# Shaping a nanobody against a polyhydroxyalkanoic acid system protein

The starting design is a 116-residue nanobody, modelled against a polyhydroxyalkanoic acid system family protein from Candidatus Accumulibacter.

Target sequence: MSDIIIRRQHGKSLAEARASAEHMAAELKEEFDLDYIWIGNVMRFKRPGVAGELSVNDQTVALNIRLGLLLFALKPAIEREIHRFFDENFPS

Starting design: EVQLVESGGGQVETGGSLRLSCQASGSDFSRYNMAWFRQRPGKEREFVATIFVLRGFKTYGSSVKGRFTISRDNAKSTVYLQMNSLKPEDTAVYYCYAEYVDDNSWGQGTQVTVSS

Predicted complex (target, then binder):
């Protein structure tokens, strides 16, 4: 059950899309202290009040995020920032 | 799983102060966002204050902003609620709440009674 779902076509090779996802994750780690690990082409990440997965295949990148009670009230702002990160790292 | 025990409740006169404590055990306290909620007589449980792990950001309910202060001491696994300028409408059971994505816990509550 996800609170935020974003799915986009990336127009890159899988390797390039994986590298873009890694760059986005590094920015999120620095800005929000969001720890992450890769399991194949799925990145799993979490911090207090947030958990999710980012998956990459040959055509799409998909993000699924669950928010805790204390962060749910901030969902519109969080979703807006996530779209900004996606636009920067996966421009159409 | 984290277990939470509140203390420091009691009876106080209008205009007085109390400090509530919430002792955590069973898990690494430092990874949890911590919050206080309260339930006034005949009302639903309502938000009071949160202290986030991320940079220690704090938020407050509008009715307590400027009068209440949340803080935490990770070395003691304790979160505090300093309540100043208390009013009769602050009379409630105060609950501590701990949040991680898959591990959320409530305390049993501590009664605060503010007399006229």
């Amino acid at each position: 059950m996800s609170d935020i779902i974003i799915r986009r076509q990336h127009g890159k090779s899988l390797a390039e899309a994986r590298a873009s996802a890694e760059h986005m994750a590094a920015e999120l780690k620095e800005e929000f202290d969001l720890d992450y690990i890769w399991i194949g082409n799925v990145m799993r990440f979490k911090r207090p009040g947030v958990a999710g997965e980012l998956s990459v295949n040959d055509q799409t990148v998909a993000l699924n995020i669950r928010l805790g009670l204390l962060l749910f009230a901030l969902k519109p702002a969080i979703e807006r920032e996530i779209h900004r990160f996606f636009d920067e790292n996966f421009p159409s | 799983e984290v277990q939470l025990v509140e203390s420091g409740g009691g009876q106080v006169e209008t205009g007085g102060s109390l400090r509530l404590s919430c002792q955590a055990s069973g898990s690494d306290f430092s990874r949890y966002n911590m919050a206080w909620f309260r339930q006034r007589p005949g009302k639903e449980r309502e938000f009071v204050a949160t202290i986030f792990v991320l940079r220690g950001f704090k938020t407050y309910g509008s009715s307590v902003k400027g009068r209440f202060t949340i803080s935490r001491d990770n070395a003691k696994s304790t979160v505090y609620l300093q309540m100043n300028s208390l009013k009769p409408e602050d009379t409630a059971v105060y609950y501590c709440y701990a949040e991680y994505v898959d591990d959320n816990s409530w305390g049993q509550g501590t009664q605060v009674t503010v007399s006229s």

Residues are numbered sequentially along each chain, without an antibody scheme. The binder's Ala35, Phe37, Thr50, Phe52 and Tyr97 gather around target Leu70, while its Glu99 hydrogen-bonds to the backbone of target Leu69 and Leu70. Binder Asn33 and Tyr100 meet a target loop at Pro48. Elsewhere, binder Leu54 rests on target Phe32, and binder Asp102 forms a salt bridge with target Arg66.

All structures and changes in binding here are computed, not measured. Mutations are always in the binder, and each variant is compared with the parent sequence, the best design so far.

## Around the target's Pro48 loop

If the Asn33Val+Tyr100Arg variant were made, would it lose grip on the target? Yes, its grip is predicted to loosen. In the parent, Asn33 hydrogen-bonds to the backbone of target Pro48, and Tyr100 lies against that proline. Valine's side chain cannot make the bond and arginine lacks the ring, so either loss could matter, but the variant cannot be placed reliably.

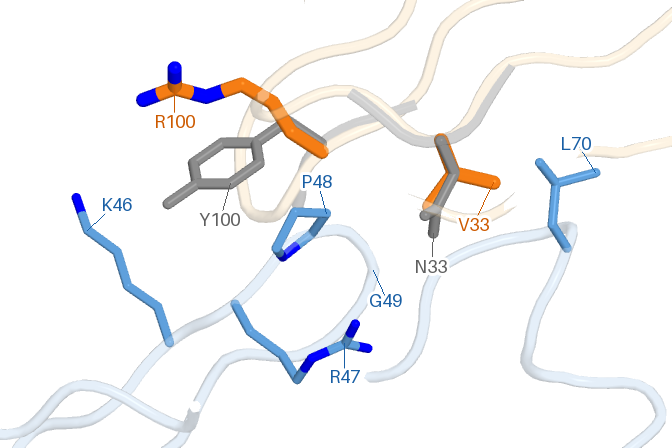
Asn33Val+Tyr100Arg overlaid on the parent's pose, with old side chains gray, new ones orange and target residues, including Pro48 and Gly49, blue. The close-ups each come from a single predicted structure, whose polar contacts are dashed; only those that persist from model to model count as bonds in the text.

Does Val53Asp give the target a stronger partner? No, the prediction is an equivalent one, so the parent sequence stays. Valine only grazes target Arg47 and Pro48, whereas aspartate forms a salt bridge with Arg47, and binder Arg31 gains one with target Asp35. The cost of drawing charges away from water may offset these pairings.

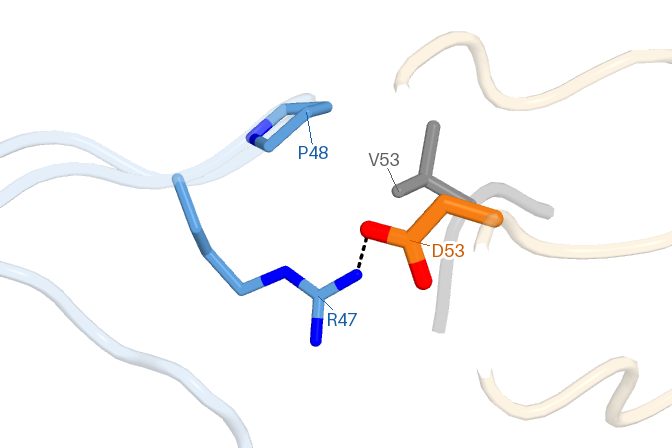
Val53Asp beside target Arg47 and Pro48.

Does Asn33Thr+Ala35Gly+Leu54Lys improve affinity? No, predicted affinity drops. The original residues meet target Pro48, Leu70 and Phe32, respectively, and the new contacts are uncertain. Threonine has a shorter reach, glycine removes a methyl group and lysine brings charge to a nonpolar contact, so any of them could contribute.

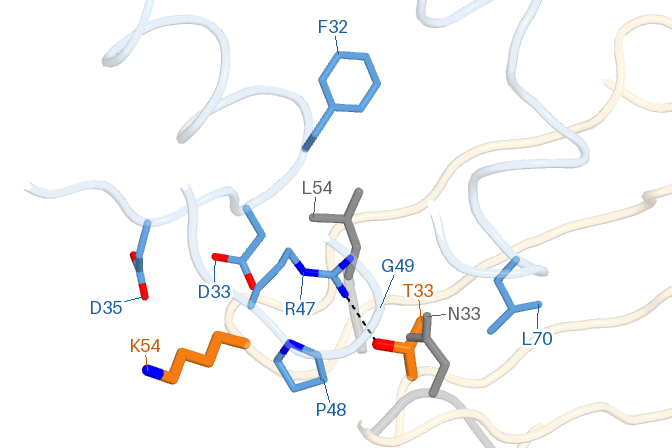
Asn33Thr and Leu54Lys with target residues including Phe32, Pro48 and Leu70.

Is Asn33Leu+Tyr97Leu+Tyr100Arg a help, a hindrance or neither for binding? A hindrance, as modelled. It gives up the asparagine that bonds to target Pro48, along with aromatic rings lying against target Leu69, Leu70 and Pro48. No dependable arrangement emerges, and the effects cannot be separated.

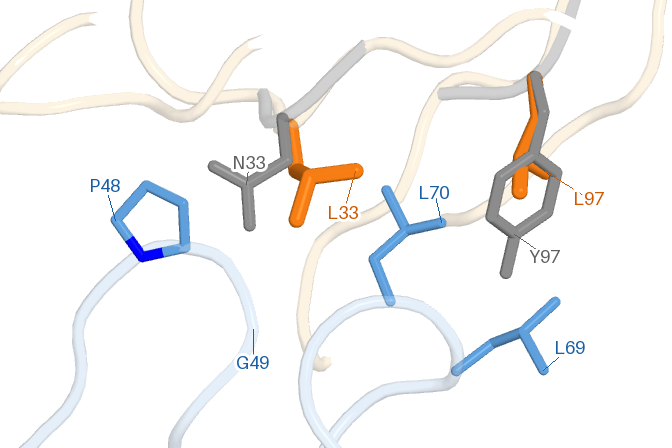
Tyr97Leu and Asn33Leu overlaid on the parent's pose, near target Pro48, Leu69 and Leu70.

Is Asn33Phe an upgrade over the parent sequence? No, it is a large predicted downgrade. This mutation isolates position 33, replacing the small amide that bonds to target Pro48 with a bulky ring. Crowding or lost polarity could be responsible, though the variant's placement is unresolved.

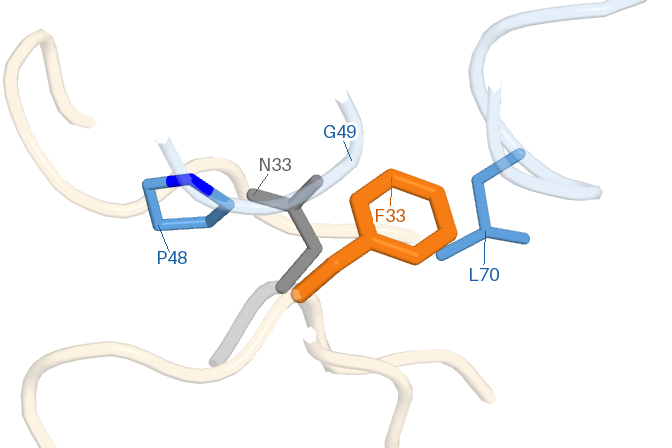
Asn33Phe overlaid on the parent's pose, near target Pro48, Gly49 and Leu70.

## The target's helices and neighbouring strands

Is Phe52Tyr+Leu54Ile worth pursuing? Not for binding, which is predicted to stay about the same. Tyr52 keeps the ring's contacts with target Leu70 and Leu71, reaches Leu74 and adds a hydrogen bond to the Leu70 backbone. Ile54 sits on target Phe32 as leucine does. The added contacts bring no clear benefit, and the pair is set aside.

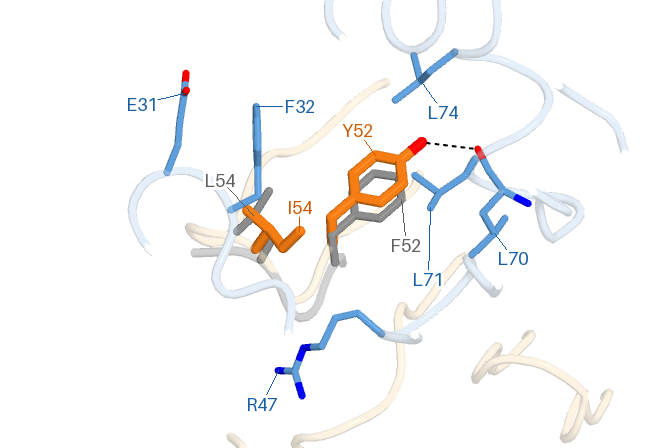
Phe52Tyr+Leu54Ile with target residues including Phe32, Leu70, Leu71 and Leu74.

Would the Arg31Tyr+Arg55Tyr variant lose grip? No, its modelled grip stays much the same, and the parent is retained. Either residue at position 31 merely brushes target Pro48. Either residue at 55 hydrogen-bonds to the backbone of target Glu31, which may explain the tolerance.

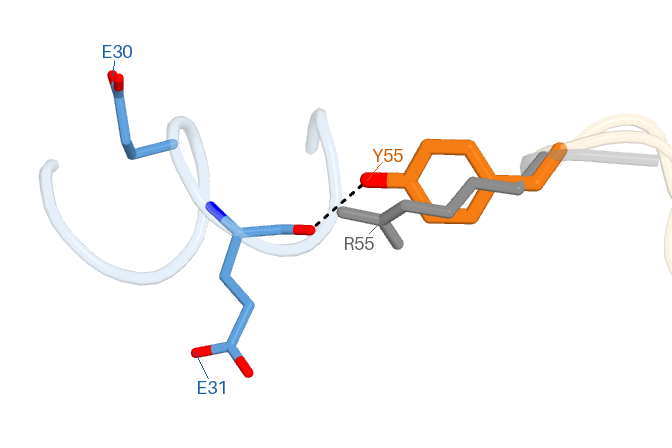
Arg55Tyr beside target Glu30 and Glu31.

Does Thr50Leu+Val101Phe give the target a stronger partner? No, a weaker one is expected. Thr50 already sits against target Leu70, while Val101 skims target Arg47, Gly49, Val50 and Ala51. Both replacements are larger and might not fit, but there is no trustworthy pose to confirm this.

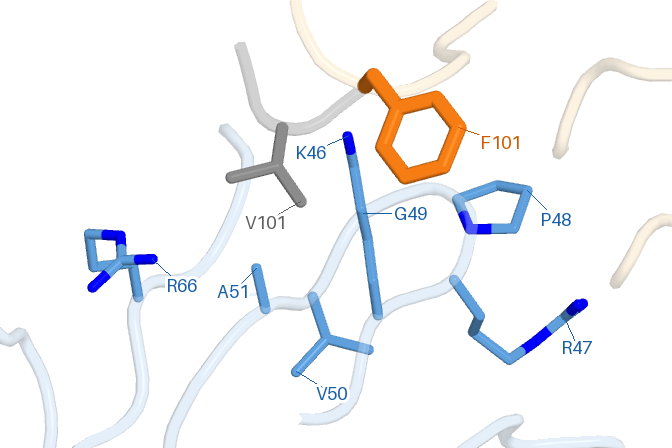
Val101Phe with target residues including Gly49, Val50, Ala51 and Arg66.

Does Phe52Tyr+Lys58Ile+Val101Ile improve affinity? Yes, predicted affinity improves, and this becomes the parent sequence. Where valine makes glancing contact, Ile101 nestles against target Lys46, Gly49, Val50, Ala51, Arg66 and Leu67, and binder Tyr100 gains a backbone-to-backbone hydrogen bond with target Gly49. Tyr52 again bonds to target Leu70, while position 58 has no lasting contact before or after. The snugger fit at 101 is a plausible cause, but no variant isolates it.

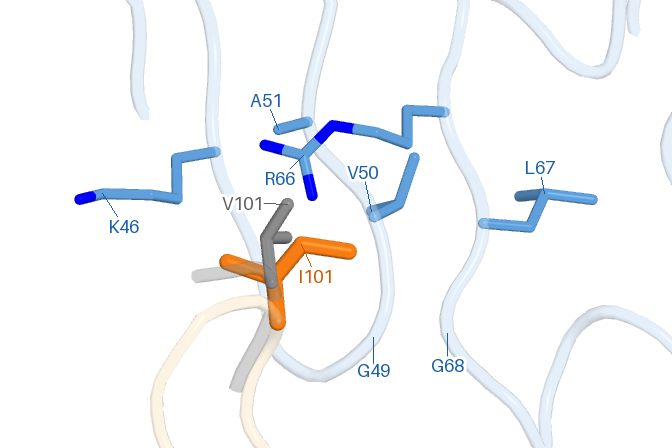
Val101Ile with target residues including Gly49, Val50, Ala51, Arg66 and Leu67.

What is the verdict on Thr50His+Ile101Tyr+Asp102Glu: help, hindrance or neither? A major hindrance to predicted binding. Rings replace the threonine against target Leu70 and the closely fitted isoleucine, while the acid paired with target Arg66 grows longer. The new geometry is uncertain, but as with Thr50Leu+Val101Phe, excess bulk is a reasonable suspect.

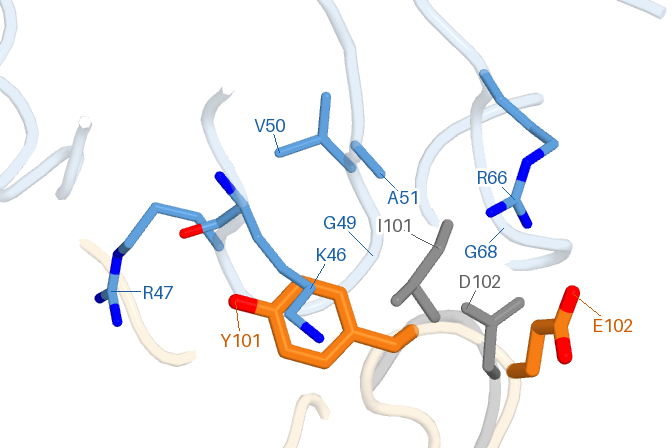
Ile101Tyr and Asp102Glu overlaid on the parent's pose, near target Gly49, Val50, Ala51 and Arg66.

Is Phe57Leu an upgrade for binding? No, it is computed to be a sideways move and is not kept. Phenylalanine leans on target Leu74, which leucine hardly reaches, and the backbone bond between binder Tyr100 and target Gly49 disappears. Neither contact seems essential here.

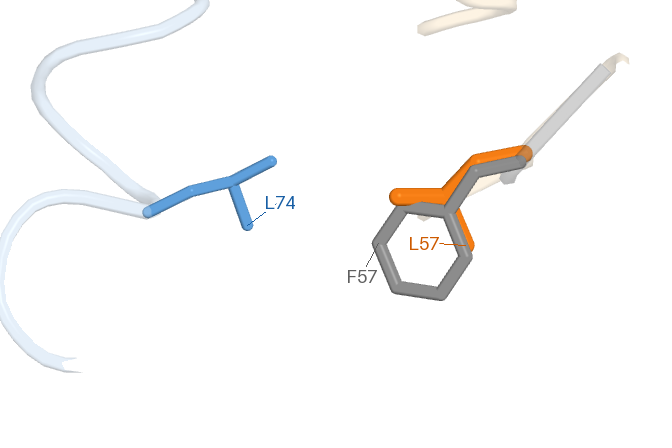
Phe57Leu beside target Leu74.

## The binder's CDR3 loop

Is Tyr100Asp+Asn104Asp worth pursuing? Yes, it is predicted to bind far better and becomes the parent sequence. Tyr100 lies along target Lys46, Arg47 and Pro48 and bonds to Gly49, whereas Asp100 only grazes Gly49. Position 104 makes no consistent contact in either form.

Elsewhere, binder Arg31 gains a salt bridge with target Asp33 and backbone hydrogen bonds involving target Asp33 and Arg47, while binder Asn33 and Val53 let go of target Pro48. This rearrangement may help, as may extra negative charge near the target's Lys46 and Arg47. Neither mutation can be credited alone.

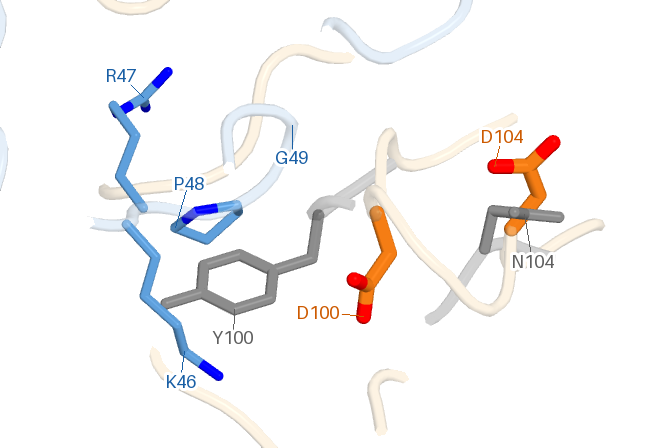
Tyr100Asp+Asn104Asp with target Lys46, Arg47, Pro48 and Gly49.

If Glu99Phe were made, would the binder lose grip? Yes, its predicted grip loosens greatly. Glu99 fits against target Gly49 and Gly68 and hydrogen-bonds to the backbone of target Leu69, Leu70 and Leu71. A carboxylate suits the exposed backbone NH groups at the start of a helix. Phenylalanine cannot cap them, which probably explains the drop, although its own position is unresolved.

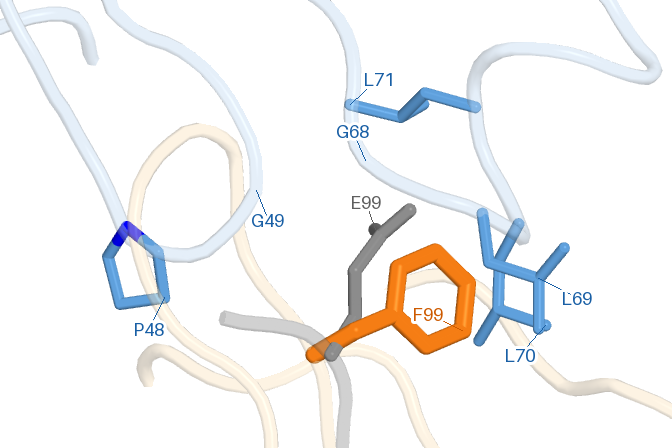
Glu99Phe overlaid on the parent's pose, near target Gly68, Leu69, Leu70 and Leu71.

Does Asp103Pro give the target a stronger partner? Yes, a stronger one is predicted, and the mutation joins the parent sequence. Neither residue keeps contact with the target, but binder Asp100 now meets target Pro48 and bonds to the Gly49 backbone. A close approach of like charges, binder Arg31 and target Arg47, also disappears. Proline restricts the backbone and may steady the loop in a useful shape.

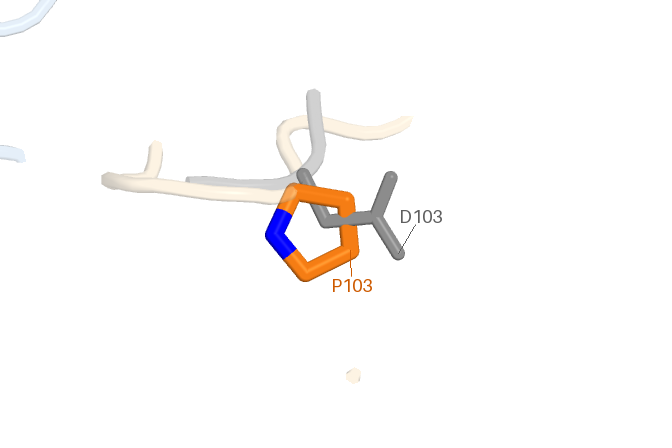
Asp103Pro, with no target residue near enough to draw.

## The Leu70 patch and the interface's edges

Does Asn33Ile+Thr50Val+Tyr97Ser improve affinity? No, computed affinity drops sharply. In this parent, Asn33 only brushes target Leu70 and Leu71, Thr50 touches Leu70, and Tyr97 covers Leu69 and Leu70. Serine would probably uncover those leucines, but the other mutations also remove polar groups, and no reliable structure separates these explanations.

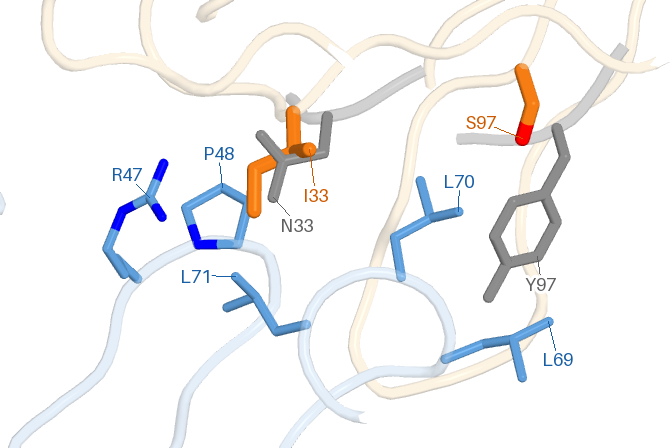
Asn33Ile and Tyr97Ser with target residues including Leu69, Leu70 and Leu71.

Is Arg31Tyr by itself a help, a hindrance or neither? A hindrance to predicted binding. Tyrosine keeps the backbone hydrogen bond with target Arg47 and the contact with Pro48, but loses the salt bridges to target Asp33 and Asp35 and the bond to the Asp33 backbone. The same mutation is tolerated alongside Arg55Tyr in the starting design, probably because arginine has not engaged those acids there.

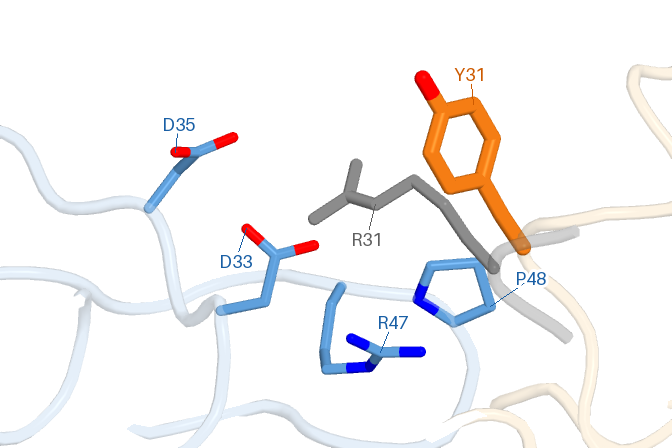
Arg31Tyr with target Asp33, Asp35, Arg47 and Pro48.

Is Leu54Phe+Asp102Glu an upgrade? No, the prediction is a sideways move, and the parent stays. Phe54 still rests on target Phe32 and Glu102 still pairs with target Arg66, though binder Phe57 slips off target Leu74. Tolerance of glutamate here suggests that the drop with Thr50His+Ile101Tyr+Asp102Glu owes more to one or both rings.

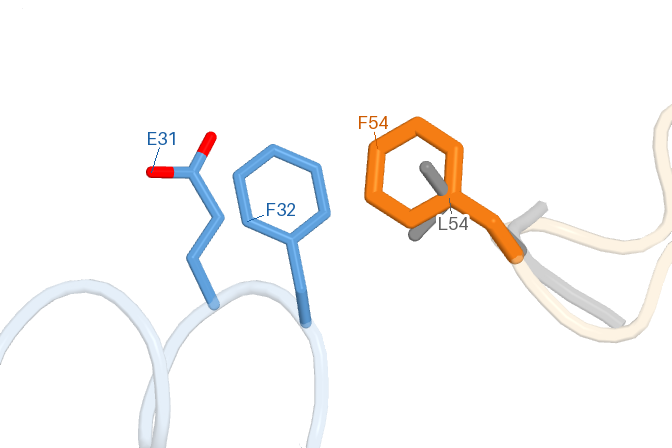
Leu54Phe beside target Glu31 and Phe32.

## What this target wants from a binder

The best design overall carries Phe52Tyr+Lys58Ile+Tyr100Asp+Val101Ile+Asp103Pro+Asn104Asp. It is predicted to bind far better than the start, with a confidently modelled interface.

Final design: EVQLVESGGGQVETGGSLRLSCQASGSDFSRYNMAWFRQRPGKEREFVATIYVLRGFITYGSSVKGRFTISRDNAKSTVYLQMNSLKPEDTAVYYCYAEDIDPDSWGQGTQVTVSS

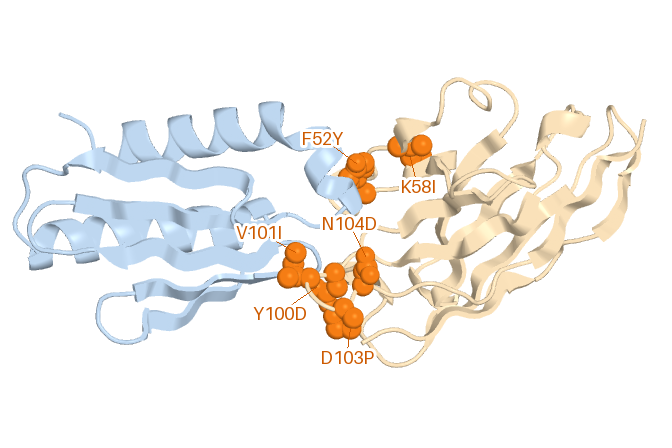
The whole final complex, with the target pale blue, the binder pale orange and side chains that differ from the start as orange spheres.

The predictions favor a close-fitting cradle around target Leu70 and its neighbouring leucines, built from the binder's small Ala35 and Thr50 and aromatic Phe37, Tyr52 and Tyr97. Within it, binder Glu99 supplies a carboxylate for the target's backbone. In CDR3, they favor a medium-sized aliphatic residue at 101, aspartates at 100 and 104, and proline at 103, though only the proline's benefit is isolated. With that loop in place, they also favor arginine at binder position 31, facing target Asp33 and Asp35.

There is more latitude at the edges. Binder position 54 accepts leucine, isoleucine or phenylalanine against target Phe32, and position 102 accepts either acid opposite target Arg66.

The predictions argue against aromatic replacements for binder Glu99 or an engaged Arg31. On the weaker evidence of combined mutations, they also discourage bulky residues at 50 and 101 and removing the ring at 97. Binder Asn33 is best left alone: every variant replacing it fares worse, even after its bond to target Pro48 is gone, so its size and polarity may matter beyond that bond.